Nanobody variants against the transcriptional regulator MtrR

Target, the bacterial HTH-type transcriptional regulator MtrR: MLLPMNTETQHRKKDPIRLYQQLLESAAMIAGRDGIAALSLNAVAREAGVSKGGLLHHFPNKQALIYALFARLLAIMEEAIAALMQKDNISYGRFTRAYVNYLSALTDTQESRQLMVLSLAMPDEPVLRKCWRDWMLGHLANGDELDNSPTGTLVRYTADGIWLSELTEGITMSPEHRQALVDSLNKMTLPA

Starting nanobody: EVQLVESGGGLVQAGGSLRLFCAASGFTFRLSVMAWLRQAPGKRREWVADIFGGYIESYADSVKDRFTISRDNAKNTVSLQMNSLKPEDTAIYFCARPGDGLIIVGSRHPRVYAYWGQGTQVTVSS

This is the structural model for those sequences.
């Protein structure tokens, strides 16, 4: 049996934080590559190269993996959007502009595929739907009149549509047409 | 700076209830994982429960169906409702969260928690 973490045993024992992150990254890769149906505790343990016992200490079942994956992706999205907002000198429509620019930068990435897979799982997961709704409502409560207007809603829904269309239908717009569309959305968030 | 301050501990008879509170500051509370852990006399710290996003809750088997973790994002507080208390629930209860940038849900490893409150004593008499 390995000793508790201390100076003598630290070099021989895996950091539990690193192990948790390694397991979750392996789960994210399987989910994005093969879909949620392929996600299992056994598959994640094999992908990560750890024992099932080590995995079960962190994730007792598949639902725990799905919840942890969602929490990870939501935290990454929040961090990126907050950073975009902090750099934006124009307060009017700031959240909506950050949302558009975040989603429009999610092209052909593993992160975008993982987000799509988890978004498709949300209809069957009331807990995840409430977390997403609470995240959005939290931003709108702190947002300005544009963020809370029909225009703000139109812009965010259009950004969602561009993202989803490119993942499901492939790229159907020229890069110039796509950029013009994104530029138009950003212009709609600025004062007249 | 991260600060966690527990309250609500006390003496209670077996079968009774207590509600613990943790006031949090110095970080983005809304999207953090918050946890309760406890340390009984002469024992190691034991994970009790954690919560993410207001609705993703995990519980130790020993407290499942008796304890409820919840959070109030408007007040930056997390609470632990403890019902049907037993003498073995006697412990110092700590509010904790993982290190910066870590989203750890349902982990039973105490070492994943980097920030701790001072703790609040709960004593359950027979």
């Amino acid at each position: 049996m390995l000793l508790p973490m201390n100076t003598e045993t630290q070099h021989r024992k895996k950091d539990p934080i690193r192990l948790y992150q390694q397991l979750l990254e392996s789960a994210a890769m399987i989910a994005g590559r093969d879909g949620i149906a392929a996600l299992s505790l056994n598959a994640v343990a094999r992908e990560a190269g750890v024992s099932k016992g080590g995995l079960l200490h962190h994730f007792p079942n598949k639902q725990a993996l799905i919840y942890a994956l969602f929490a990870r992706l939501l935290a990454i999205m929040e961090e990126a959007i907050a950073a975009l907002m902090q750099k934006d000198n124009i307060s009017y429509g700031r959240f909506t502009r950050a949302y558009v620019n975040y989603l429009s930068a999610l092209t052909d990435t593993q992160e975008s595929r993982q987000l799509m897979v988890l978004s498709l799982a949300m209809p069957d997961e009331p807990v995840l739907r409430k977390c997403w709704r609470d995240w959005m409502l939290g931003h709108l409560a702190n947002g300005d009149e544009l963020d809370n207007s029909p225009t703000g809603t139109l812009v965010r829904y259009t950004a969602d549509g561009i993202w989803l269309s490119e993942l499901t239908e492939g790229i159907t717009m020229s890069p110039e047409h796509r950029q013009a569309l994104v530029d138009s959305l950003n212009k709609m968030t600025l004062p007249a | 700076e991260v600060q966690l301050v527990e309250s609500g501990g006390g003496l209670v008879q077996a079968g009774g209830s207590l509600r613990l509170f943790c006031a949090a500051s110095g970080f983005t509370f809304r999207l953090s994982v918050m946890a309760w852990l406890r340390q009984a006399p002469g024992k190691r710290r034991e994970w009790v429960a954690d919560i993410f996003g207001g609705y993703i809750e995990s519980y130790a088997d020993s407290v499942k169906d008796r304890f409820t973790i919840s959070r109030d994002n408007a007040k930056n507080t997390v609470s632990l409702q403890m019902n049907s208390l037993k003498p073995e629930d006697t412990a110092i209860y700590f509010c904790a969260r993982p290190g910066d940038g870590l989203i750890i849900v349902g982990s039973r490893h105490p070492r994943v928690y980097a920030y701790w409150g001072q703790g609040t004593q709960v004593t359950v008499s027979s």

All structures and outcomes here were computed, and none was measured. Residues are numbered sequentially along each chain, without an antibody numbering scheme.

The site was largely helical. The nanobody's CDR3 covered target P16, I17 and Y20 and reached H57, H58, A71 and A75. CDR2 met target Y67, A71, K130, C131 and D134, while CDR1 lay against target E78 and W135. Each design was made from, and compared with, the incumbent: the best design so far, initially the starting nanobody.

(1) G53D/I56E was predicted to be damaging. In CDR2, G53 had grazed target C131, and I56 had rested against target Y67 and C131. The variant had no reliable pose. Burying carboxylates on this fairly nonpolar patch was probably costly, although neither change was tested alone.

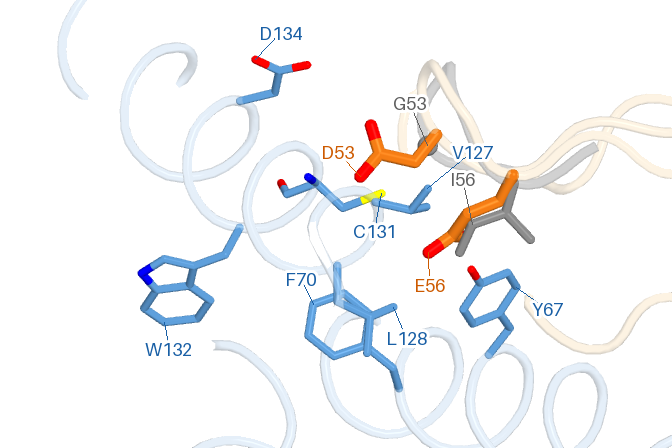
G53D/I56E laid onto the incumbent's pose near target Y67 and C131, with old side chains gray, new ones orange and target residues blue. In every panel, a dashed line is a polar contact in that particular model; the description keeps to bonds found in a majority of the models.

(2) I104D decreased predicted affinity. The CDR3 isoleucine had nestled against target I17 and Y20, and with aspartate the complex could not be modelled confidently. A short, charged side chain was presumably a poor partner for these hydrophobic residues.

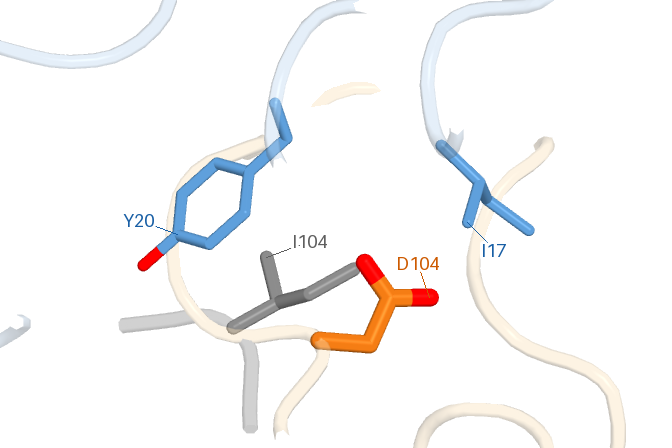
I104D laid onto the incumbent's pose beside target I17 and Y20.

(3) R111M was predicted to be tolerated, leaving the design about level with the incumbent. Methionine kept this CDR3 position's contact with target P16 and removed a positive charge near target K13. Relieving that repulsion apparently mattered little, and the change was not kept.

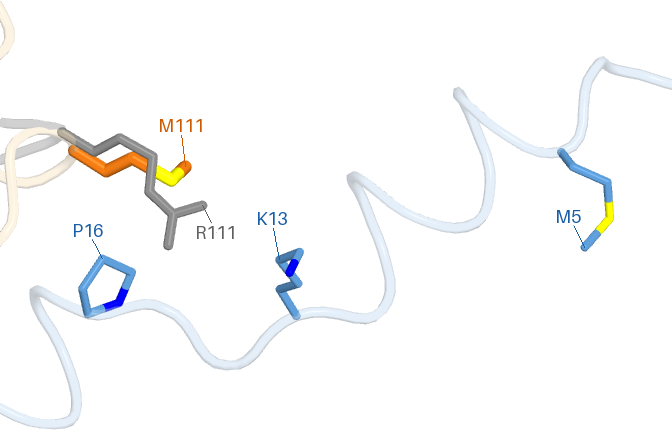
R111M beside target K13 and P16.

(4) With I104L/P110E, predicted affinity fell. Binder I104 had contacted target I17 and Y20, whereas P110 had no consistent partner, and the new pose was uncertain. Leucine's different branching may have fitted poorly, or losing proline may have loosened CDR3.

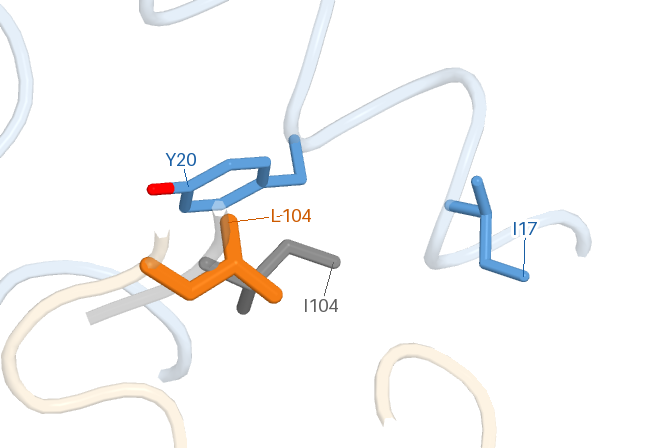
I104L beside target I17 and Y20.

(5) Y55D/I104L was predicted to be damaging. Y55 in CDR2 had lain against target K130 and D134 and hydrogen-bonded to the latter. No dependable pose emerged. Aspartate would remove the ring and might repel D134, but its effect could not be separated from that of I104L.

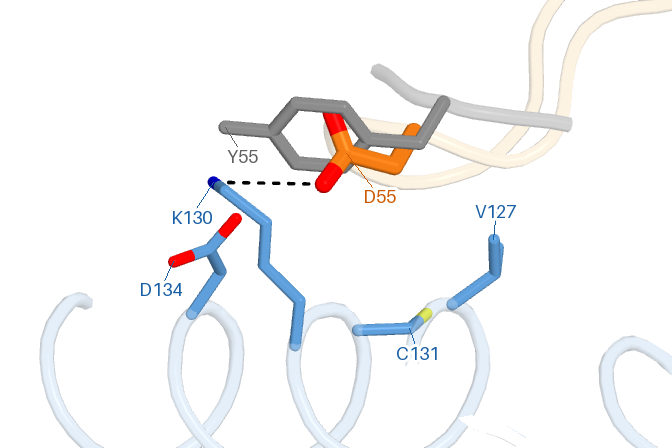
Y55D near target K130, C131 and D134.

(6) I103Y/I104M lowered predicted affinity. Binder I103 had covered target A71 and A75, next to I104 on target I17 and Y20. The variant could not be placed with confidence. Tyrosine may have been too bulky for the alanine surface, or flexible methionine a poor substitute for isoleucine.

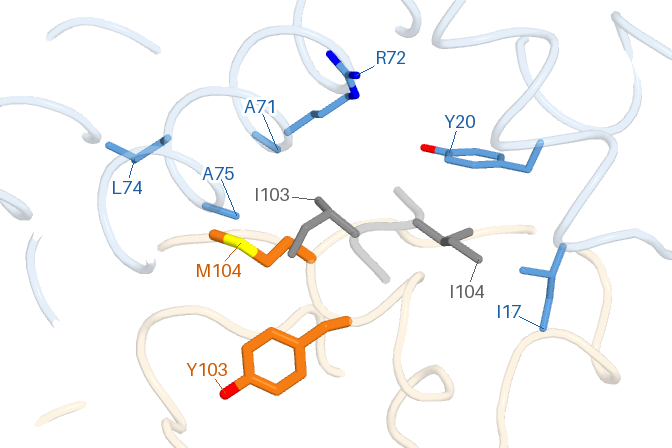
I103Y/I104M laid onto the incumbent's pose near target I17, Y20, A71 and A75.

(7) For R108F, the predicted effect was damaging. This CDR3 arginine had only brushed target H57 and P60, yet its replacement left the pose unresolved. Such light contacts did not explain the loss.

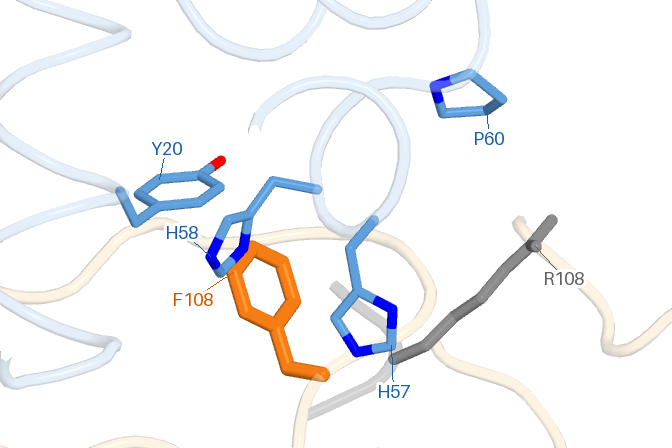
R108F laid onto the incumbent's pose near target H57 and P60.

(8) Y55F decreased predicted affinity. Phenylalanine retained the ring but lacked the hydroxyl, the likely hydrogen-bond donor to target D134, and no reliable pose was obtained. This suggested that the polar tip of binder Y55 mattered, at least in the starting sequence.

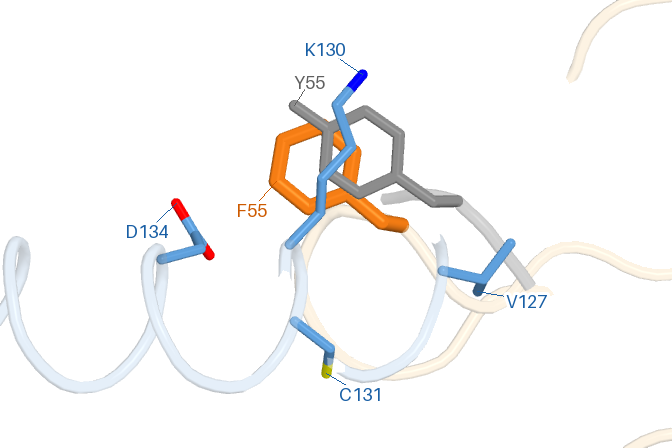
Y55F near target K130 and D134.

(9) F52V/V105M was predicted to be damaging. F52 in CDR2 had leaned on target A71, and the backbone of V105 in CDR3 had hydrogen-bonded to target Y20. The variant's placement was uncertain. Valine may have left a gap at A71, or methionine may have shifted the loop and strained the backbone bond.

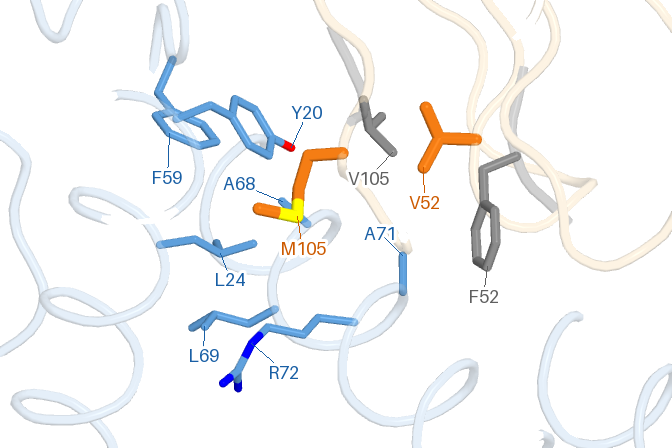
F52V/V105M laid onto the incumbent's pose near target Y20 and A71.

(10) With R111F, predicted affinity decreased. Like methionine, phenylalanine removed the charge near target K13, but here the pose became doubtful. A rigid ring may have been harder to accommodate beside target P16 than a flexible chain.

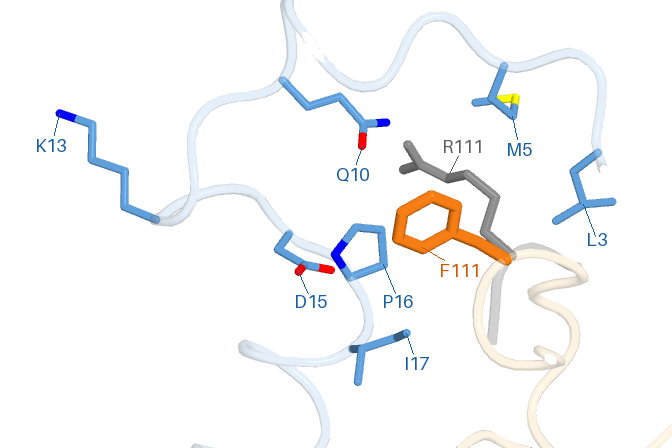
R111F near target K13, P16 and I17.

(11) R111W was likewise predicted to be damaging. The arginine's contact with target P16 gave way to no credible arrangement. Together with designs 3 and 10, this suggested that shape counted for more than charge at binder position 111.

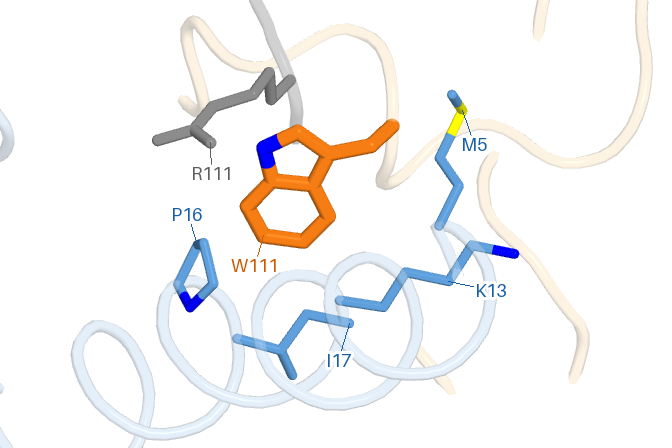
R111W near target K13, P16 and I17.

(12) R30L/I104P reduced predicted affinity. R30 in CDR1 had only skimmed target G138, whereas I104 had sat against target I17 and Y20. The complex was no longer well defined. Proline could have distorted CDR3 and surrendered that packing, although R30L may also have contributed.

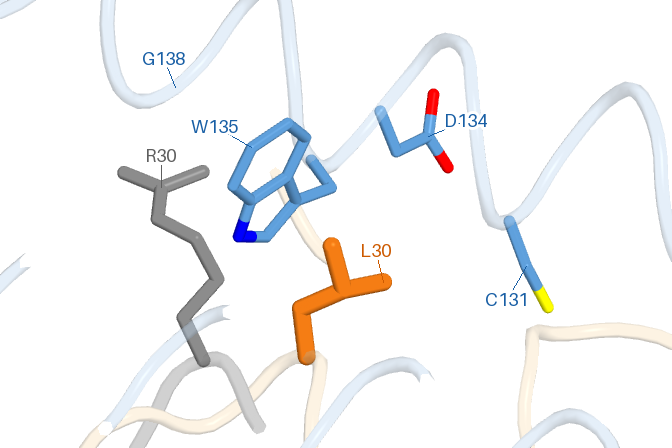
R30L near target W135 and G138.

(13) G106D was predicted to be damaging. The CDR3 glycine had made glancing contact with target H57 and H58, and the variant gave no trustworthy pose. There may have been little room for a side chain, or the loop may have needed glycine's backbone freedom.

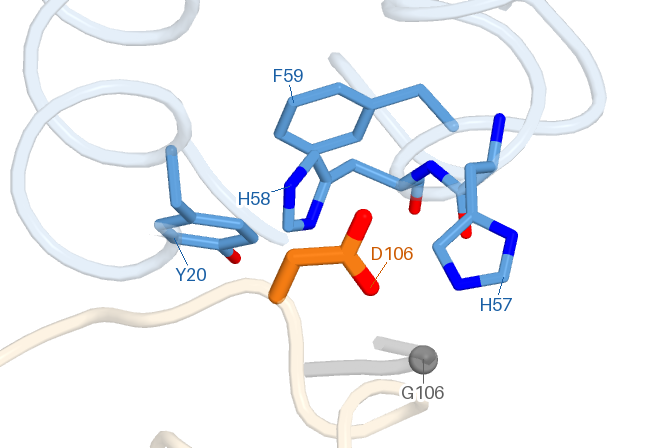
G106D laid onto the incumbent's pose near target H57 and H58.

(14) S58N greatly increased predicted affinity, and this design became the incumbent. The CDR2 serine had no consistent target contact, and asparagine only brushed target Y67. Meanwhile, binder Y55 lost its hydrogen bond to target D134, so that bond appeared dispensable here. The contacts did not explain so large a gain; an effect on the conformation of CDR2 was one possibility.

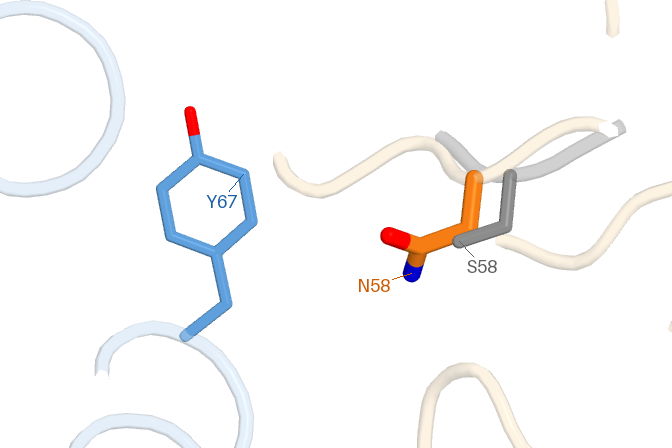
S58N beside target Y67.

(15) V112T, added to S58N, was predicted to be severely damaging. The CDR3 valine had rested on target P16 and I17, and the variant could not be positioned reliably. Threonine has nearly the same shape, so the likely cost was placing a hydroxyl against a nonpolar surface.

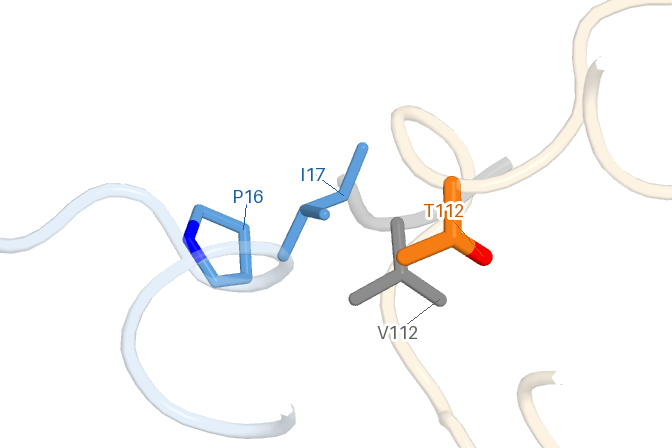
V112T beside target P16 and I17.

(16) H109D was predicted to be advantageous and was carried forward with S58N. In the incumbent, this CDR3 histidine had contacted target P16 and H58. Aspartate kept the P16 contact, lay against target H57 and formed a hydrogen bond to it. A carboxylate is a good acceptor for a histidine donor, which plausibly accounted for the gain.

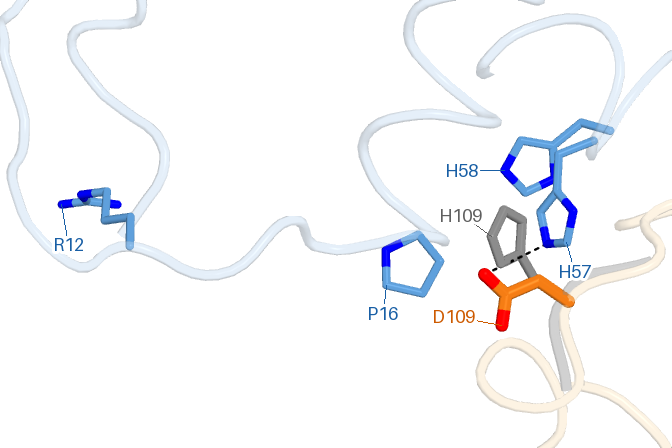
H109D near target P16, H57 and H58.

(17) With E57T/I103V, predicted affinity increased, and both changes were kept. Binder E57 had lacked a steady partner, whereas threonine lightly touched target Y67. In CDR3, valine retained the contact with target A71 but gave up A75. Removing a charge near Y67 or trimming bulk against the helix could have helped, but the two effects were not separated.

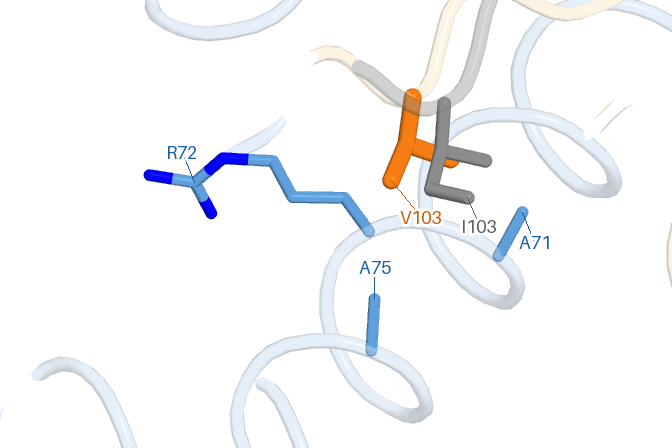
I103V beside target A71 and A75.

The best design overall was design 17, carrying E57T/S58N/I103V/H109D. Its predicted affinity was far above that of the start, and its interface was modelled with confidence.

Final nanobody: EVQLVESGGGLVQAGGSLRLFCAASGFTFRLSVMAWLRQAPGKRREWVADIFGGYITNYADSVKDRFTISRDNAKNTVSLQMNSLKPEDTAIYFCARPGDGLVIVGSRDPRVYAYWGQGTQVTVSS

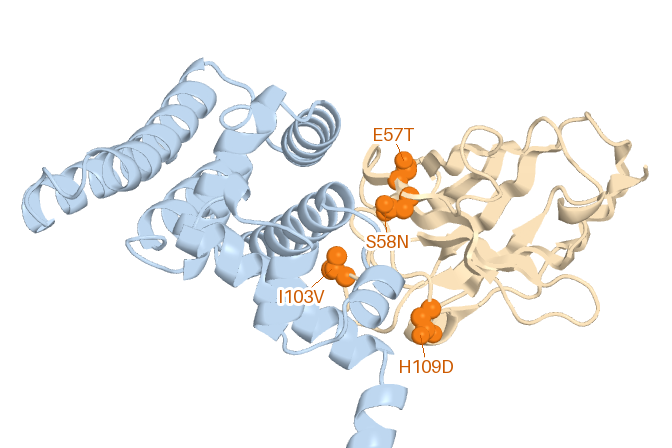
The final complex, with the target pale blue, the nanobody pale orange and the side chains of E57T/S58N/I103V/H109D as orange spheres.

The predictions favored a binder that covered target P16, I17 and Y20 with aliphatic CDR3 side chains: L102, I104 and V112. Single changes supported the need for nonpolar residues at 104 and 112. Polar recognition lay alongside, where binder D109 hydrogen-bonded to target H57, and binder S107 to target H58. The backbones of binder V105 and R108 bonded to target Y20 and H57, respectively.

A second hydrophobic region placed binder F52 and V103 on target A71, and binder I56 among target Y67, F70, L128 and C131. Nearby in CDR2, tyrosine was preferred at 55 and asparagine strongly so at 58, while T57 was supported only together with V103. In the final model, binder L31 met target L74 and E78, and binder R30 formed a salt bridge with target E78 and a hydrogen bond to target H139, although neither CDR1 position was tested alone.

The predictions argued against aspartate at binder positions 104 and 106, threonine at 112, phenylalanine at 55, and aromatic rings at 108 or 111. With less certainty, because the changes came in pairs, they also disfavored acids at 53 and 56 and other replacements for I104. Overall, they favored keeping the hydrophobic contacts closely fitted and placing polar groups where the target offered a partner.